# Side-chain recognition at the surface of a hydrogenase maturation protease

The target was a hydrogenase maturation protease from Pleurocapsales: MISVKSLVIGYGNSLRSDDAIGIEVAKIVASWHLPNVRSLALHQLTPELAVELVKVELAIFVDASEAANSDVVELHALKPSTSLDLKSHFSDPKALLGLTQALFGKSPQAWWVIVPGVDFQLGDRLTPTAQQGIEQASNEVKNLLNTMGKVRTTNYHPSSPIGSKKTENHARSQYDAKYFRYCDRSSTAK

The starting design was a 66-residue minibinder: MSKKEEKRKAKRAFSNFIRRVLKAKGFDVSDAKNPEDLLKLLEKKDKELYEIFKKIFSAMLKAIDN

Here is the predicted structure of the unmutated complex.
Amino acid sequence: MISVKSLVIGYGNSLRSDDAIGIEVAKIVASWHLPNVRSLALHQLTPELAVELVKVELAIFVDASEAANSDVVELHALKPSTSLDLKSHFSDPKALLGLTQALFGKSPQAWWVIVPGVDFQLGDRLTPTAQQGIEQASNEVKNLLNTMGKVRTTNYHPSSPIGSKKTENHARSQYDAKYFRYCDRSSTAK
Amino acid sequence: MSKKEEKRKAKRAFSNFIRRVLKAKGFDVSDAKNPEDLLKLLEKKDKELYEIFKKIFSAMLKAIDN
């Protein structure tokens, strides 16, 4: 069985408490050592990511959002923006997908996993809400990778949350966490 | 970091970006030594892509000057 090439991108400012949620999810995904899955932990989205996005069939963006009164992880199917918006510094994954489409004539199937956080002040600690959100988001990412990232036909519709099992299949990736964080740190600051 | 140094880093990052896109599209970029050479090559090979990269670079520099 062959999974499709997938890219998980967790992003946020790790010096801003719960804004590190996406980074932590990306680290968890990297620890699964899944075949055909690359995971990037980044401070922010940058236009150079279009080169990585064109190489994959599935992209999953993981971001923190300020919670109102909800602990629920949100899942949004993404489409590339129809107009090329260069003013956003590509903080919106729809704009980055639009750039990918414009540069290469294609872009991957994409999902936005939005994880609630409650404390975005300077700090290196995660709130209990963020910790629960990281676990929930990791399960949703695993579900997306299993259902959208694997070319499988099943006779049964999944009716339960993805379990917490982690695959031990290790296809060596040419990435590591240092490399992925290093690639984009100097291009812009938010 | 000074704005002049930020612009130098931005130009270097931009050159790397163009180079990666051109390589991904199958173009040979070994003879291009600087951003201007890369833009000239891009303009010759793919004018539509060249216009996109011009806009990206202008936006990058404007953000530094803000």

All structures and outcomes described here were computed, and none was measured.

The site was largely nonpolar. The binder's first helix lay across target Pro47, Glu48, Val51 and Glu52 and reached Leu103 and Phe104. Its third helix met target Leu84, Leu86, Ala102 and Leu103. Each mutant was compared with the baseline, the best design up to that point.

## 1. K55I + I56W

Binder Lys55 grazed target Leu86, and binder Ile56 rested against the same leucine. Replacing both was predicted to be strongly deleterious. The mutant could not be placed reliably on the target. An indole may have been too bulky at position 56, although the lost lysine could also have been responsible.

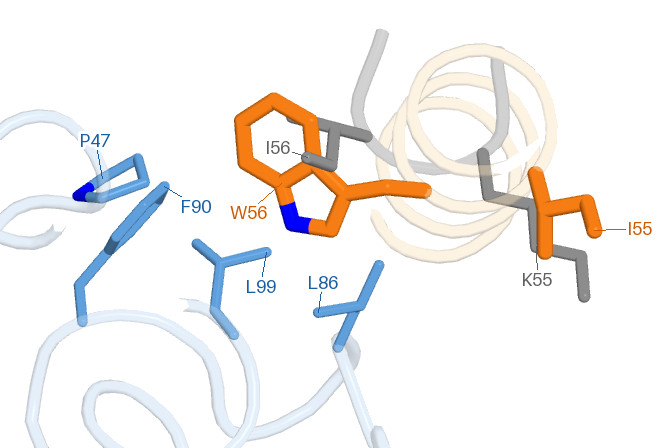
K55I + I56W near target Pro47, Leu86, Phe90 and Leu99, with old side chains in gray, new ones in orange and target residues in blue. The close-ups each come from a single predicted structure, whose polar contacts are dashed; the text follows the consensus of the predictions, so the two can differ.

## 2. F53I

Binder Phe53 lay against target Leu103. Isoleucine in its place was predicted to weaken binding, and the binding mode became uncertain. A shorter, β-branched side chain probably could not fill the space occupied by the ring.

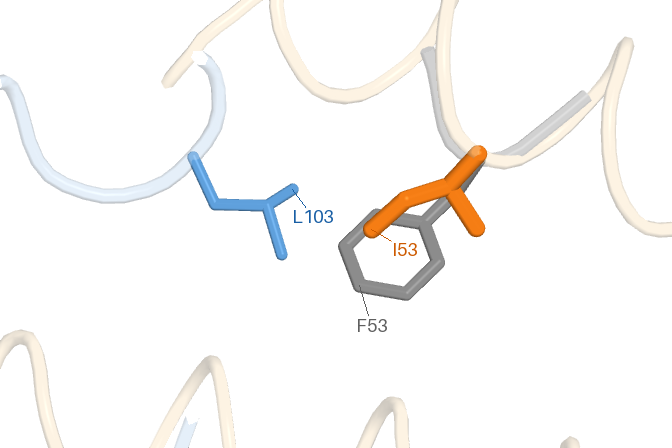
F53I beside target Leu103, with the mutant overlaid on the baseline pose.

## 3. I52Y + K55E

Binder Ile52 contacted target Leu84 and Ala102, while binder Lys55 lay at the edge of target Leu86. The double replacement was predicted to destabilize the complex severely, leaving no dependable pose. Tyrosine may have crowded a small nonpolar recess, but its effect could not be separated from the charge reversal.

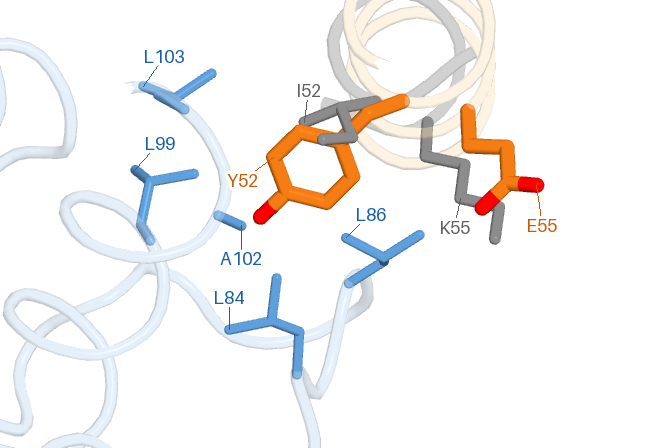
I52Y + K55E with target Leu84, Leu86, Leu99, Ala102 and Leu103.

## 4. V21I + A24V

Binder Val21 and Ala24 both sat against the ring of target Phe104. Enlarging them together was predicted to be deleterious. No well-defined arrangement emerged, which suggested that at least one position had little room for extra carbon.

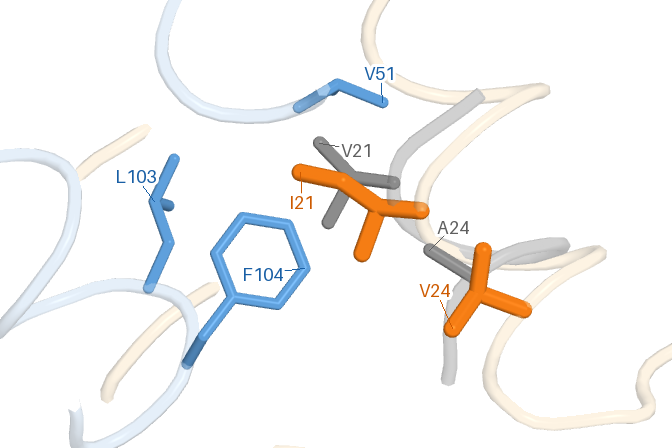
V21I + A24V overlaid on the baseline pose, near target Val51, Leu103 and Phe104.

## 5. R20Y + K25I

Binder Arg20 touched target Val51 and formed a salt bridge with target Glu52, though it also lay near the like charge of target Lys55. Binder Lys25 leaned on target Phe104 and hydrogen-bonded to the backbone of Leu103. This mutant was predicted to weaken binding, and its placement was unresolved. Tyrosine cannot form the salt bridge, nor isoleucine the hydrogen bond, so either loss might have mattered.

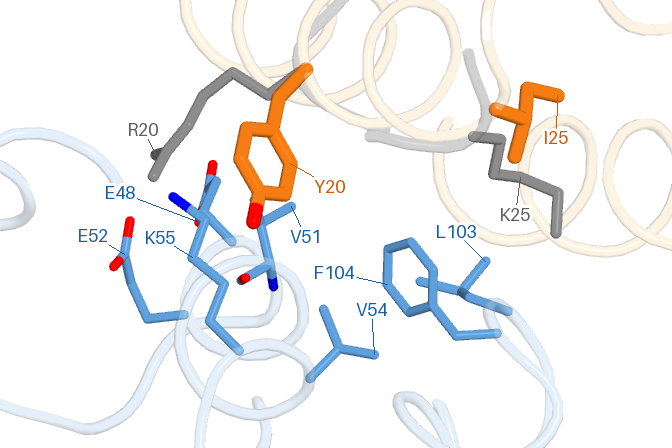
R20Y + K25I overlaid on the baseline pose, with target Val51, Glu52, Lys55, Leu103 and Phe104.

## 6. K55L

Binder Lys55, with its marginal contact to target Leu86, was now replaced alone. Leucine was predicted to destabilize the complex and gave no reliable pose. So slight a contact did not explain the result. All three mutants lacking this lysine fared worse, perhaps because its charge suited a partly exposed position.

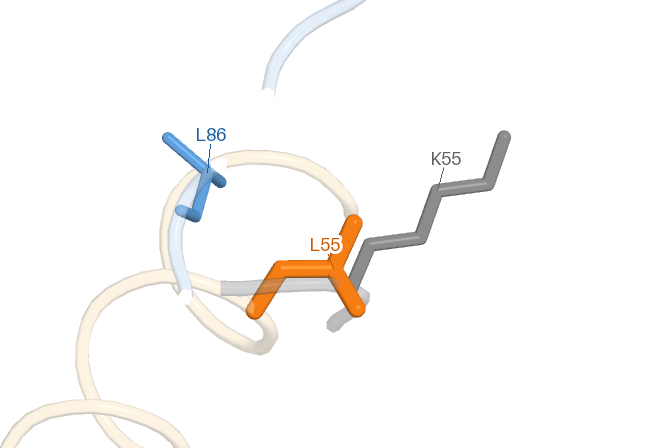
K55L next to target Leu86.

## 7. F53L

Leucine was substituted for binder Phe53, the aromatic neighbor of target Leu103. The replacement was predicted to be deleterious, and the binder's position was again uncertain. Since leucine is not β-branched, the feature shared with mutant 2 was the missing ring, whose size or flat face was probably needed.

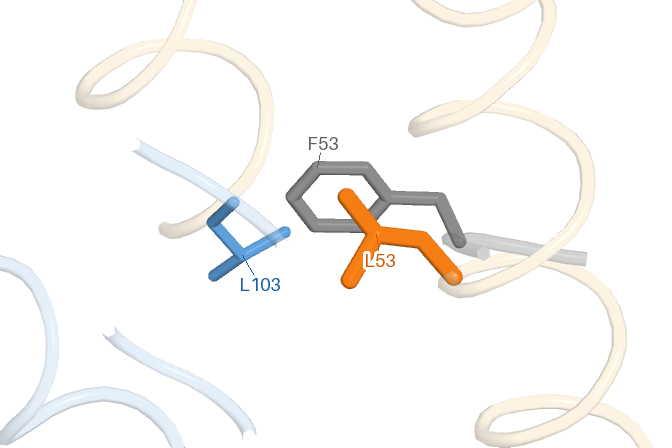
F53L and target Leu103, with the mutant superimposed on the baseline pose.

## 8. A13W + A63E

Binder Ala13 and Ala63 only brushed target Glu48 and His89, respectively. Their joint replacement was predicted to strengthen binding, and the mutant became the baseline.

Trp13 lay against target Pro47, Glu48 and Phe180 and hydrogen-bonded to Glu48. Glu63 met target His89 and formed a hydrogen bond with it. Both longer side chains apparently reached partners that a methyl group could hardly touch, although neither was tested alone.

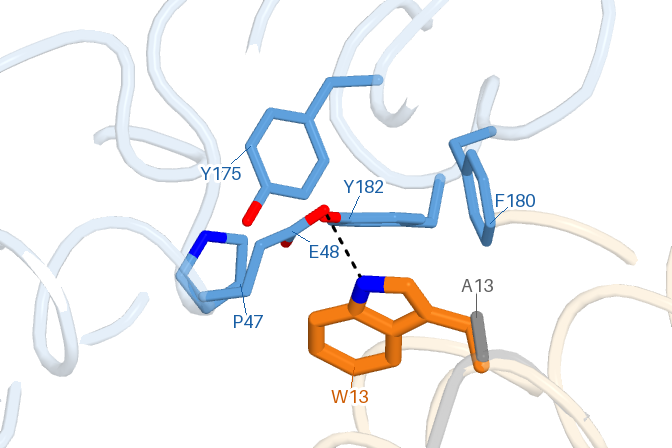
A13W with target Pro47, Glu48, Tyr175, Phe180 and Tyr182, the previous binder overlaid on the new pose.

## 9. F14L + I52L

Binder Phe14 had no persistent contact with the target, whereas binder Ile52 touched target Leu84 and Ala102. Leucine at both positions was predicted to be highly beneficial, and both replacements entered the baseline.

Leu14 likewise made no lasting target contact, and Leu52 kept the same partners, so the contacts did not account for the gain. Leucine's high helix propensity or better packing within the binder may have contributed, through either position.

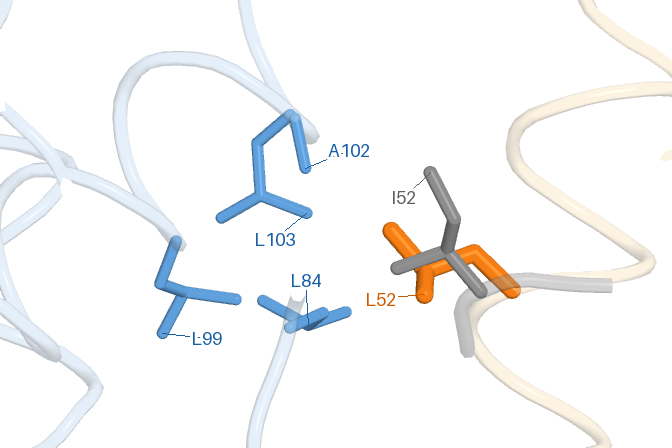
I52L among target Leu84, Leu99, Ala102 and Leu103.

## 10. R20E + E63H

In this baseline, binder Arg20 only skimmed target Glu48 and Val51, and binder Glu63 lightly touched target His89. The two replacements were predicted to weaken binding greatly.

The binder shifted, with Glu20 grazing Val51 and His63 resting on His89. A carboxylate at position 20 may have been repelled by the target's Glu48 and Glu52, but the accompanying histidine left the cause open.

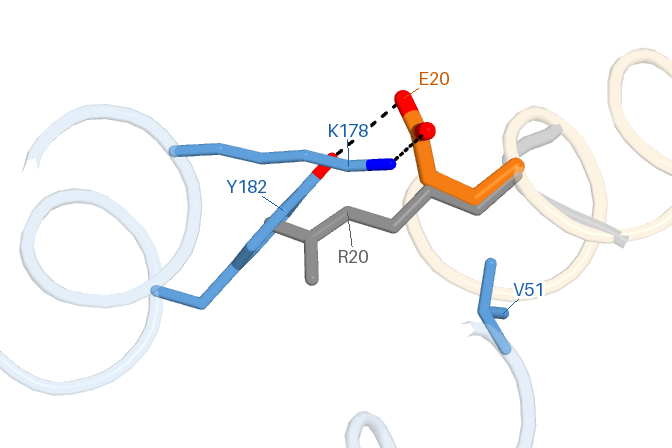
R20E near target Val51, Lys178 and Tyr182, the previous binder overlaid on the new pose.

## 11. K25I

Binder Lys25 still lay along target Phe104 and donated a hydrogen bond to the Leu103 backbone. Isoleucine alone was predicted to be severely deleterious, with no trustworthy pose. Lysine probably served twice here: its methylene groups covered the ring, and its amino group satisfied a backbone carbonyl. Isoleucine offered neither the reach nor the donor.

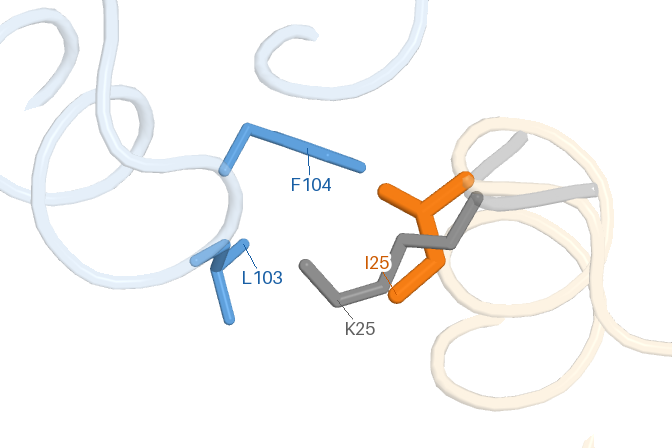
K25I superimposed on the baseline pose, beside target Leu103 and Phe104.

## 12. F17L + R20Q

Binder Phe17 spanned target Pro47, Glu48 and Leu103, while binder Arg20 made glancing contact with Glu48 and Val51. A large destabilization of the complex was predicted for this pair, and no clear binding mode remained. Leucine may have been too small to bridge the two target helices, and glutamine removed a positive charge near acidic residues.

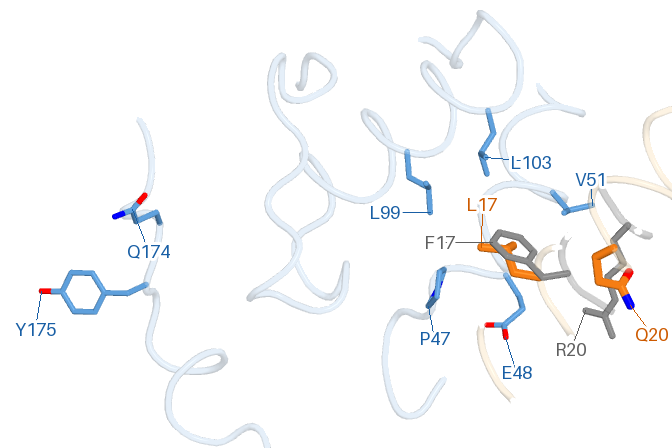
F17L + R20Q with target Pro47, Glu48, Val51, Leu99 and Leu103.

## 13. L49V

Binder Leu49 was in contact with target Leu103. Shortening it to valine was predicted to stabilize the complex, and this mutant became the baseline.

Val49 retained the contact, the pose shifted, and binder Leu52 now reached Leu103 as well. The smaller side chain seemed to let the third helix settle more closely around this target residue.

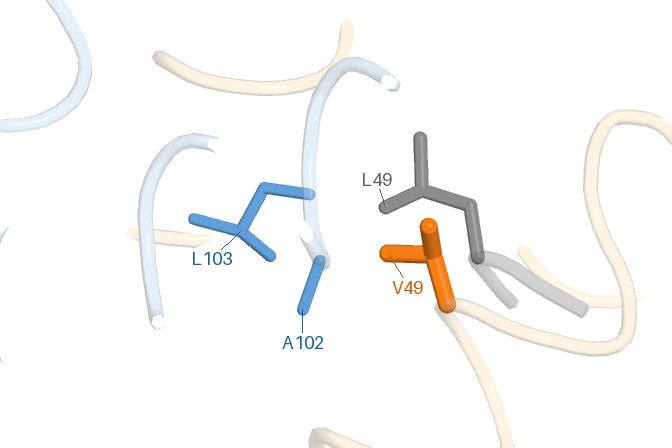
L49V beside target Ala102 and Leu103.

## 14. K25R + F53T

Both original binder residues engaged target Leu103, Lys25 through the backbone and Phe53 through nonpolar contact, and Lys25 also touched target Phe104. The mutant was predicted to be strongly deleterious and could not be positioned with confidence. A small, polar threonine fitted the pattern of earlier losses at position 53, so it remained unknown whether arginine alone would be tolerated.

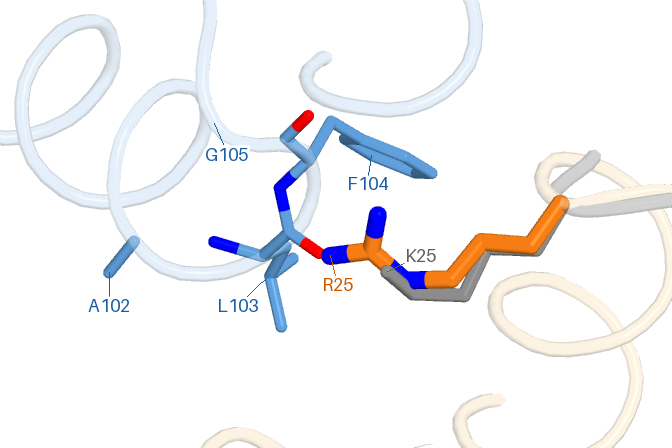
K25R overlaid on the baseline pose, with target Ala102, Leu103, Phe104 and Gly105.

## 15. F17H + A24M

Binder Phe17 covered target Pro47, Glu48 and Leu103, and binder Ala24 abutted target Phe104. Replacing them was predicted to weaken binding sharply.

The binder adopted a different pose, in which His17 touched only Pro47 and Met24 had no lasting target contact. Histidine may have been too polar for the patch, methionine too long for the gap, or both.

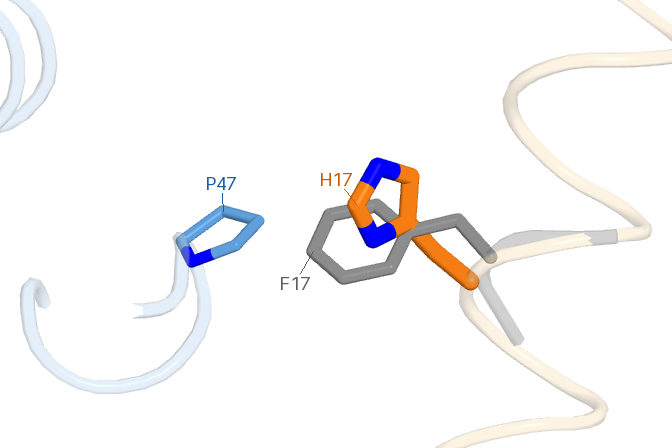
F17H beside target Pro47, the previous binder overlaid on the new pose.

## What the target wanted from a binder

The best design was mutant 13, which carried A13W + F14L + L49V + I52L + A63E: MSKKEEKRKAKRWLSNFIRRVLKAKGFDVSDAKNPEDLLKLLEKKDKEVYELFKKIFSAMLKEIDN

It was predicted to bind far more strongly than the starting design, and its interface was modelled with confidence.

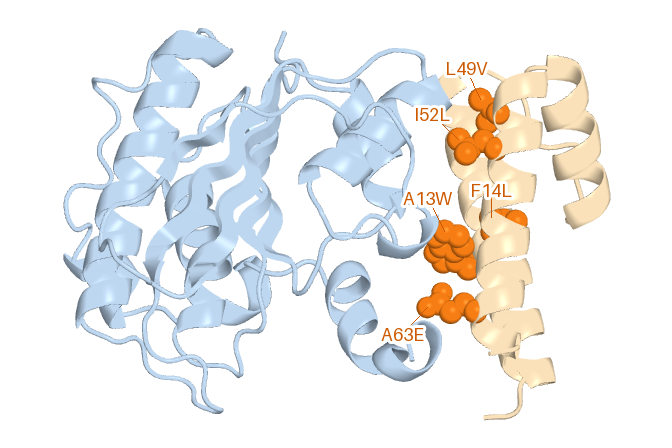
The final complex, with the target in pale blue, the binder in pale orange and side chains that differ from the start as orange spheres.

The predictions favored a closely fitted nonpolar center around target Leu103, formed by binder Phe17, Val49, Leu52 and Phe53. Phenylalanine was preferred at position 53 and probably at 17, and valine outperformed leucine at 49. Leu52, which also touched target Leu84, was favored in combination with Leu14. Small side chains suited the remaining nonpolar contacts, with binder Val21 and Ala24 against target Phe104 and binder Ala59 against target Leu86.

Around this center, the models favored long side chains with specific polar partners. Binder Lys25 hydrogen-bonded to the target's Leu103 backbone, and binder Arg20 formed a salt bridge with target Glu52 in the final model. Binder Trp13 covered target Pro47 and hydrogen-bonded to Glu48, while binder Glu63 did the same with target His89, although these two were supported only as a pair.

The clearest predicted penalties from single replacements came with an aliphatic residue at binder position 53 or a hydrophobic substitute for Lys25 or Lys55. Paired replacements argued more tentatively against added bulk at positions 21, 24, 52 and 56, and against giving up the ring of Phe17 or the positive charge of Arg20.